# An antibody Fv against a Lin0512 family protein

The target was a Lin0512 family protein from Thermodesulfobium. Its site combined a helical segment with neighboring strands, where hydrophobic side chains lay among glutamates and lysines. All structures and binding effects described here were predicted by computation; none was measured.

Target: MKKRLLIEMGMGVDQHGQSPTKAAIKAIKNAIQNVYITGLIEIFNVKNLSEIEIVAELALPHPAEVNIEEVKKAFPIQGNIEVIVKEGGMSIRALKIEELKDISNEIIICCAAVSVFVNVN

Starting Fv: VH: EVQLVESGGGLVQPGGSLRLSCAASGFTFVGVILHWVRQAPGKGLEWVASINKLDGDKYYADSVKGRFTISADTSKNTAYLQMNSLRAEDTAVYYCARQKDNALLYWGQGTLVTVSS VL: DIQMTQSPSSLSASVGDRVTITCRASQRSSSSYRLAWYQQKPGKAPKLLIYSFDILQSGVPSRFSGSRSGTDFTLTISSLQPEDFATYYCQQYYGSDVYTFGQGTKVEIK

This is the structural model for those sequences.
Amino acid sequence: MKKRLLIEMGMGVDQHGQSPTKAAIKAIKNAIQNVYITGLIEIFNVKNLSEIEIVAELALPHPAEVNIEEVKKAFPIQGNIEVIVKEGGMSIRALKIEELKDISNEIIICCAAVSVFVNVN
Amino acid sequence: EVQLVESGGGLVQPGGSLRLSCAASGFTFVGVILHWVRQAPGKGLEWVASINKLDGDKYYADSVKGRFTISADTSKNTAYLQMNSLRAEDTAVYYCARQKDNALLYWGQGTLVTVSS
Amino acid sequence: DIQMTQSPSSLSASVGDRVTITCRASQRSSSSYRLAWYQQKPGKAPKLLIYSFDILQSGVPSRFSGSRSGTDFTLTISSLQPEDFATYYCQQYYGSDVYTFGQGTKVEIK
């Protein structure tokens, strides 16, 4: 029986205008930084990580530019990971600074919601 | 193995109603997004409706809004499409599909609905 | 209001040919969030080939590939095989679980 164990929220910012993917990865890392994946194995007697399912919802500017496979690598497990992208977050205009290797004057903020599901007997 | 099986299709008169069922096995409706997609004879695919079990939201194509209702019963592991005020142009094979990674990965085999006098 | 225009509507090709099918998104929409390609054989449900513009679904032969340039999306079959006789659809995802399909491209093999 599959149950949602938890949902965690996160935010990620890309200040150099370079990558919606980087903002998404930061948002996911922010969301999962306090998640105890090892504890899930112990508490629910999960025999392997493939019994854990993750659904990550990403809201950000330029969702078509997100590399979903790179985003999946931000998770500490190789189980079933689904990433859903949608329009949201914030796009803020700021000064373009060449010394910081800015590509545009756009600052991108991504919001993430990460749901973790486990199958329990 | 993930499986979707549609049922409830048949012949119905214009203005009539019909309820389609989509029985799922190999997964539950917890945290998934389900879709109905139809295909008129000899025509292309047309998206009809979706239900998002993460938040409960439902969406419909303009051609069916107000006439069709998507739902899901987690206890029976079955999704439904209630079709009211049916028209000849609703004649199609109706597929149930499960979303994965922003695409429709798992499909049923379809059930035929014919709206004719 | 997003529309997908798929071309050609049909084509005929020989085994071994390189086949290209194009799908174009409406310019009136916000950007397409994701695009997928499906294969459908007569009497069967559609089968996912490519998702997220250019990612090959597991179990799909490597002769299939996807690409994008702006609002133009392309499915390529590098060397057509007899089992590739089918109709191909693009499908756009552009928000909150709303999908739009192209009109389809029928590929005939002689």

Binder residues carry the prefix H: (heavy chain) or L: (light chain), and target residues carry none. Numbering is sequential along each chain.

Initially, H:V30 and H:L54 rested against F117 on the strands, H:D101 formed a salt bridge with K72, and the light chain covered the helical region from P63 to E69. Each trial altered the template, meaning the best design so far, and was judged against it.

## Trial 1. L:R34W

L:R34W gave a better predicted binder, which became the template. The CDR-L1 arginine had hydrogen-bonded to the backbones of P63, A64 and V66. Tryptophan kept the V66 bond and the packing against I68 and V85, and lay against P63 and A64. Its broad ring, which can also donate a hydrogen bond, probably suited this largely nonpolar patch. Elsewhere, L:Y33 lost packing, while H:I33 reached I84, H:N52 bonded to E57 and H:D55 paired with K86.

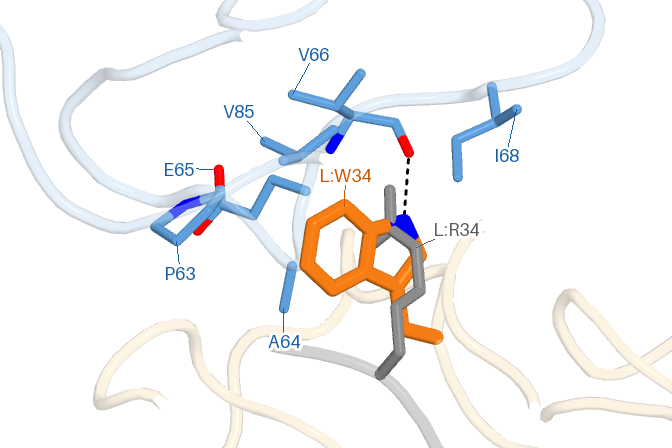
L:R34W beside P63, A64, V66, I68 and V85, with the old side chain gray, the new one orange and target residues blue. These views use one predicted model apiece and draw its polar contacts as dashes; the text counts only contacts that most of the models share.

## Trial 2. H:D101L

H:D101L was predicted to be severely damaging. Although close to the like-charged E69, this CDR-H3 aspartate had paired with K72 and hydrogen-bonded to the V83 backbone. A leucine side chain can do neither, which may explain why the complex could not be modelled reliably.

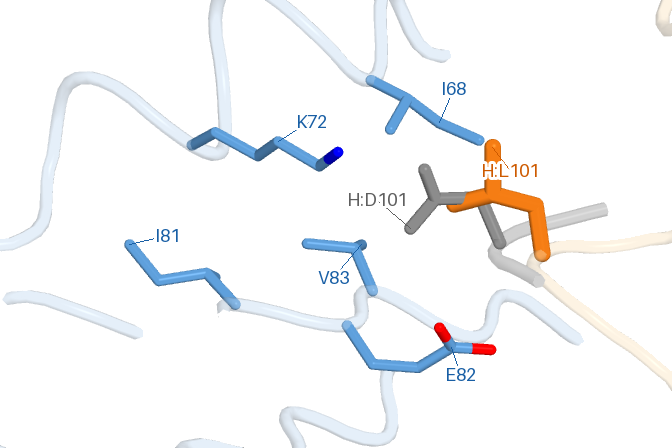
H:D101L with target residues I68, K72, E82 and V83.

## Trial 3. H:G31Y + L:S29K

H:G31Y + L:S29K produced a far poorer predicted binder. The CDR-H1 tyrosine bonded to E53 and covered V55 and F117, which glycine had only grazed. However, the CDR-L1 lysine gave up serine's hydrogen bond to E65, and CDR-H2 lost polar links to E57 and K86. These losses may have outweighed the added packing, though neither change could be blamed alone.

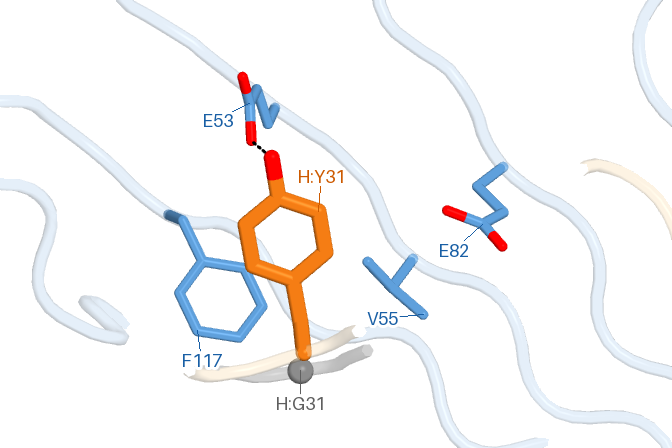
H:G31Y with target residues E53, V55, E82 and F117.

## Trial 4. L:S32P + L:Y51T

The predicted effect of L:S32P + L:Y51T was positive, and both changes entered the template. Proline, like serine, only brushed A64 and E65, while the framework threonine lost tyrosine's faint contact with E69. Elsewhere, H:N102 gained a hydrogen bond to the V85 backbone and L:Y33 bonded to N67. Proline may have steadied CDR-L1, but the changed residues' own contacts did not explain the gain.

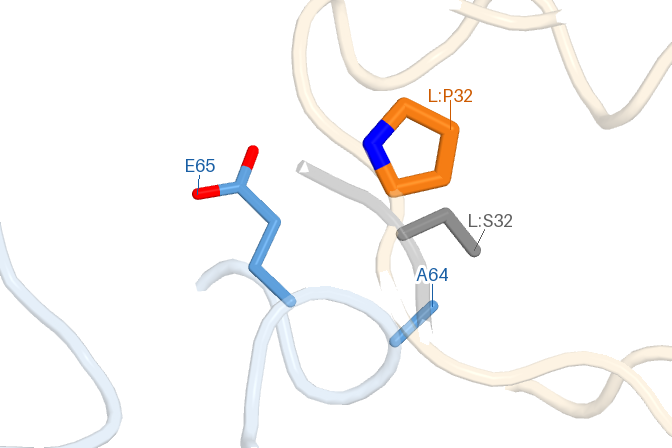
L:S32P beside A64 and E65 of the target.

## Trial 5. H:G31W + H:Q99N

H:G31W + H:Q99N was computed to be unfavorable. Tryptophan found no lasting partner, whereas the CDR-H3 asparagine bonded to E82, which glutamine had scarcely reached. Hydrogen bonds from the heavy-chain backbone to K2, R4 and E82 disappeared, suggesting that the loops had shifted at a cost.

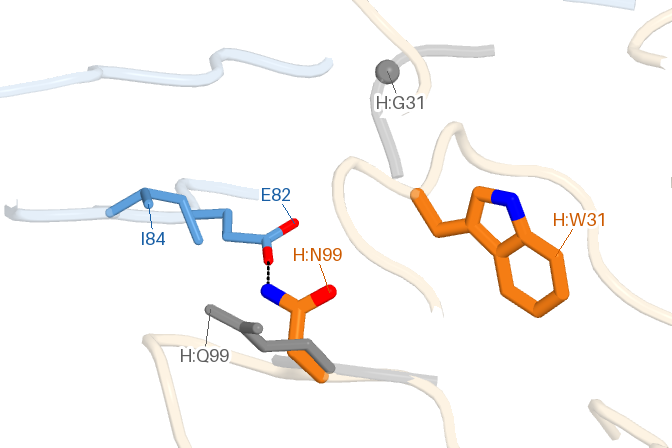
H:G31W + H:Q99N near E82 and I84, with the old binder superimposed on the new pose.

## Trial 6. H:D101S + L:R28M

With H:D101S + L:R28M, the Fv was expected to be a much weaker binder. Serine preserved the backbone bond to E82 but lost the K72 salt bridge and the bond to V83. In CDR-L1, methionine gave up only a marginal contact with E87, so removal of the aspartate seemed the likelier cause.

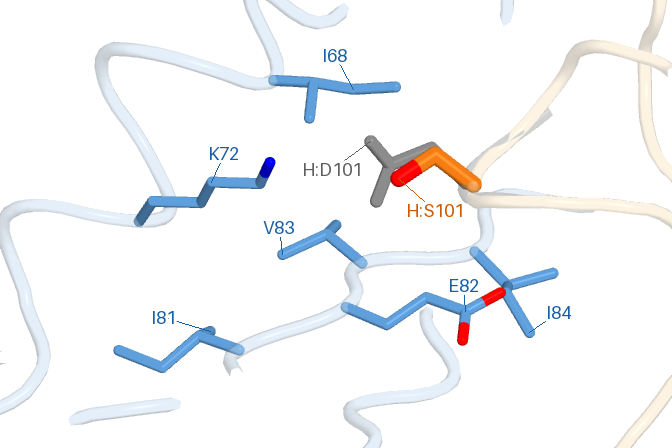
H:D101S with target residues I68, K72, E82 and V83.

## Trial 7. H:L54Y + L:S96T

H:L54Y + L:S96T had a strongly negative predicted effect. The CDR-H2 leucine had fitted against V55, E57 and F117, its backbone bonded to R4, and the CDR-L3 serine had rested on K86. Either larger replacement might have crowded the interface, but no dependable model of the complex emerged to show this.

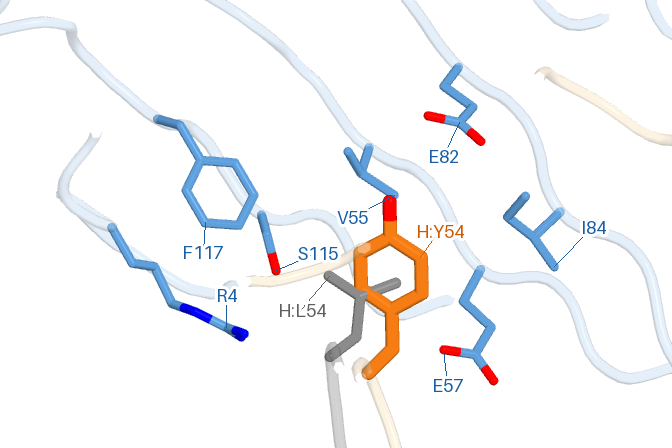
H:L54Y among R4, V55, E57 and F117 of the target.

## Trial 8. H:G31L

H:G31L was predicted to be tolerated, without benefit, and was not retained. Glycine had lain at the edge of V55 and F117, and leucine made no persistent contact. H:V30 exchanged K2 for E53, H:V32 reached V55 and H:L54 lost its bond to R4, so gains and losses apparently balanced.

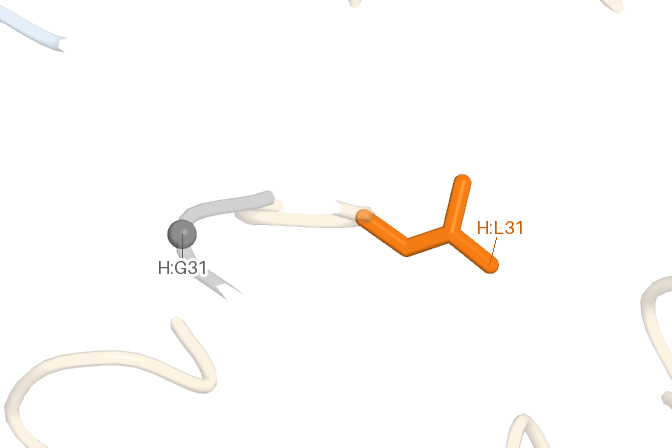
H:G31L with the old binder superimposed on the new pose and no target residue near enough to draw.

## Trial 9. H:I33P + L:I55T

H:I33P + L:I55T was computed to be highly unfavorable. The isoleucines had packed against I84 from CDR-H1 and E69 from CDR-L2, and the variant could not be placed on the target with confidence. Proline may have distorted its loop, or the smaller threonine may have offered too little surface.

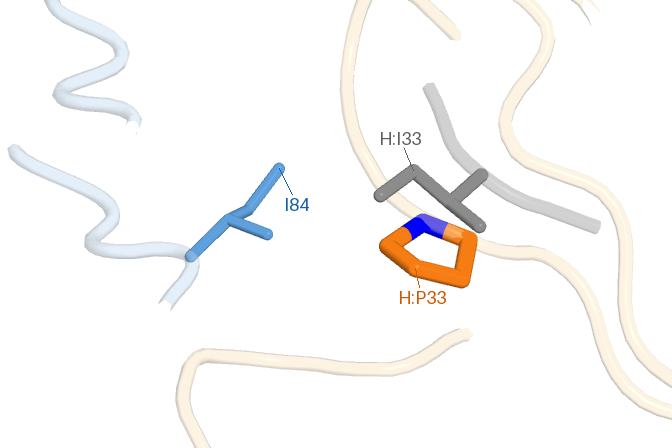
H:I33P beside target residue I84.

## Trial 10. H:N102Q + L:D97Q

H:N102Q + L:D97Q was predicted to be advantageous, and the pair was carried forward. The CDR-H3 glutamine lost asparagine's bond to the V85 backbone and only skimmed that strand. In CDR-L3, glutamine lightly touched E87, where aspartate had lacked a stable contact. H:T28 and H:V30 gained backbone bonds to K2 and E53, respectively, as other bonds lapsed. Removing a negative charge near E87 may have helped, although the contacts gave no clear explanation.

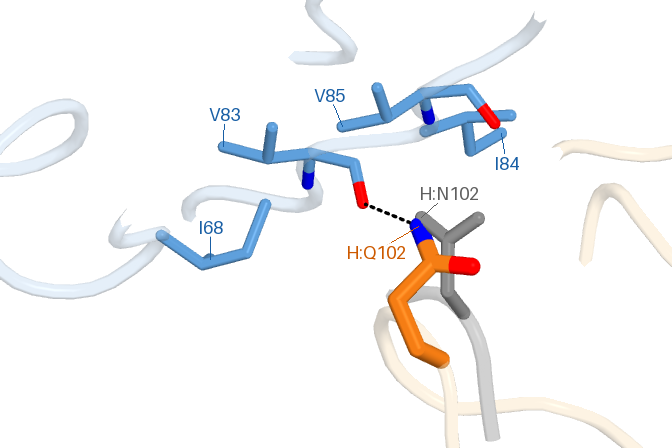
H:N102Q with target residues I68, V83, I84 and V85.

## Trial 11. L:S31K + L:V98R

The predicted effect of L:S31K + L:V98R was neutral, and the template stood. Lysine lay against E65 more fully than serine had, but formed no salt bridge. The CDR-L3 arginine, like the valine before it, had no regular partner, so the added charges seemed to contribute little.

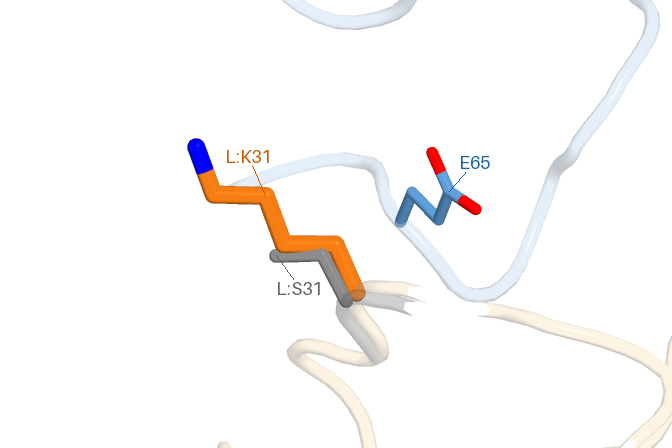
L:S31K beside target residue E65.

## Trial 12. H:N52F + L:S96N

H:N52F + L:S96N yielded a poorer predicted binder. In CDR-H2, phenylalanine replaced the hydrogen bond to E57 with packing against E57 and I84, while the light-chain position remained peripheral, near K86. L:W34 gained contacts, but these apparently did not offset the loss of the E57 bond and of the CDR-H1 backbone bonds to K2 and E53.

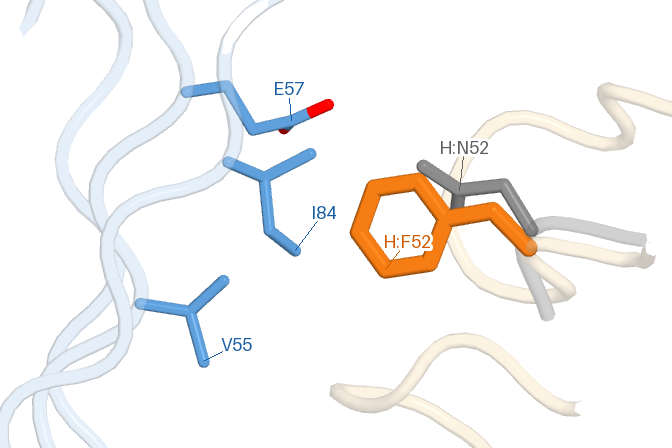
H:N52F with target residues V55, E57 and I84.

## Trial 13. H:N52F

H:N52F alone was predicted to be severely damaging. Packing again replaced the E57 hydrogen bond, and CDR-H1 again lost its hold on K2 and E53. The glutamate thus appeared to favor a small polar partner over a nonpolar ring. By comparison, L:S96N may have softened the loss in the preceding trial.

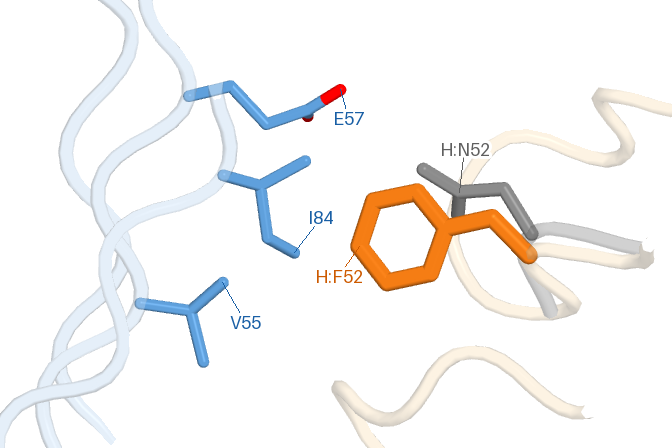
H:N52F beside V55, E57 and I84 of the target.

## Trial 14. H:V32M + L:P32W

H:V32M + L:P32W was expected to give a much weaker binder. Methionine lost valine's packing against V55 and I84. Tryptophan reached P61, H62, P63 and E87, beyond proline's light contacts, but the backbone bond between L:Y33 and A64 and the salt bridge between H:D57 and K86 were lost. Either bulkier residue could have displaced the loops.

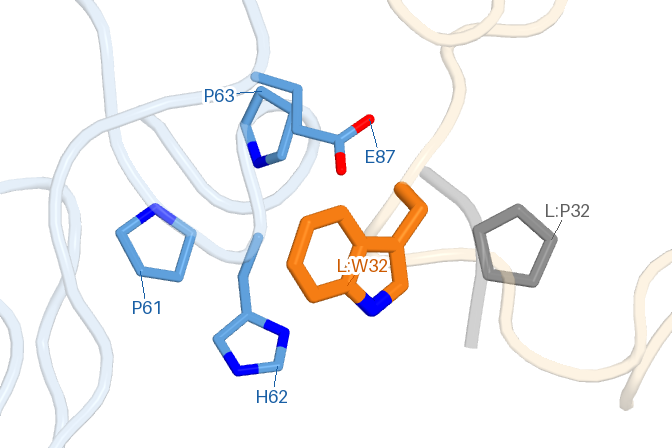
L:P32W near P61, H62, P63 and E87, with the old binder superimposed on the new pose.

## Trial 15. H:D101K

H:D101K was computed to be strongly unfavorable. Lysine might have complemented nearby E69 and E82, but it removed the carboxylate that had engaged K72 and the V83 backbone, and no reliable bound arrangement was found. Together with the leucine and serine variants, this suggested that those interactions outweighed repulsion from the glutamates.

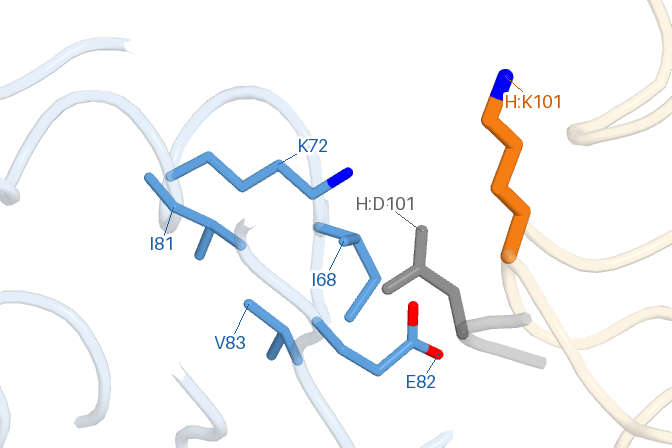
H:D101K with target residues I68, K72, E82 and V83.

## The resulting design and the target's preferences

The best design was the template from trial 10, carrying L:R34W + L:S32P + L:Y51T + H:N102Q + L:D97Q. It was a far better predicted binder than the starting Fv, although its interface was modelled with only moderate confidence.

Final Fv: VH: EVQLVESGGGLVQPGGSLRLSCAASGFTFVGVILHWVRQAPGKGLEWVASINKLDGDKYYADSVKGRFTISADTSKNTAYLQMNSLRAEDTAVYYCARQKDQALLYWGQGTLVTVSS VL: DIQMTQSPSSLSASVGDRVTITCRASQRSSSPYWLAWYQQKPGKAPKLLITSFDILQSGVPSRFSGSRSGTDFTLTISSLQPEDFATYYCQQYYGSQVYTFGQGTKVEIK

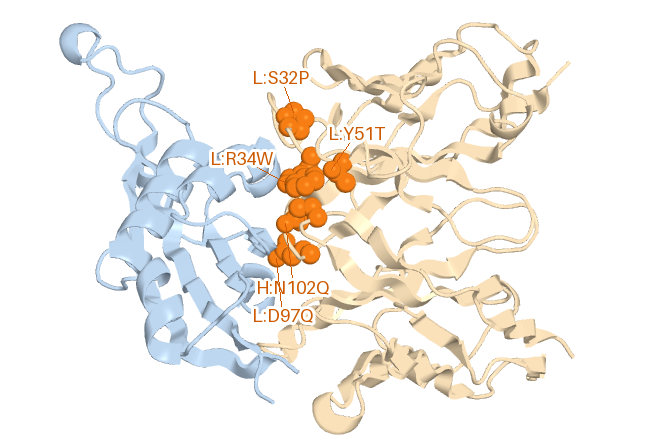
The final complex, with the target pale blue, the binder pale orange and side chains that differ from the start as orange spheres.

On the helical side, the predictions favored tryptophan at L:34 against I68, the only improvement traced to a single change. L:S29 and L:Y33 supplied hydrogen bonds to E65 and A64, and L:I55 rested on E69. The other retained changes were supported only as pairs.

Across the strands, they favored compact aliphatic side chains, with H:V30, H:V32, H:I33 and H:L54 covering V55, I84 and F117. Around this patch, the preferred models matched charges with polar partners: aspartate at H:101 for K72, a small hydrogen-bond donor at H:52 for E57, and the acidic H:D55 and H:D57 for K86.

The predictions argued most directly against replacing H:D101 or putting phenylalanine at H:52. Extra bulk at H:31 brought no predicted gain in any variant, and pairs that altered H:V32, H:I33 or H:L54 fared badly. New packing was generally disfavored when it came at the expense of the established bonds to E57 and K86.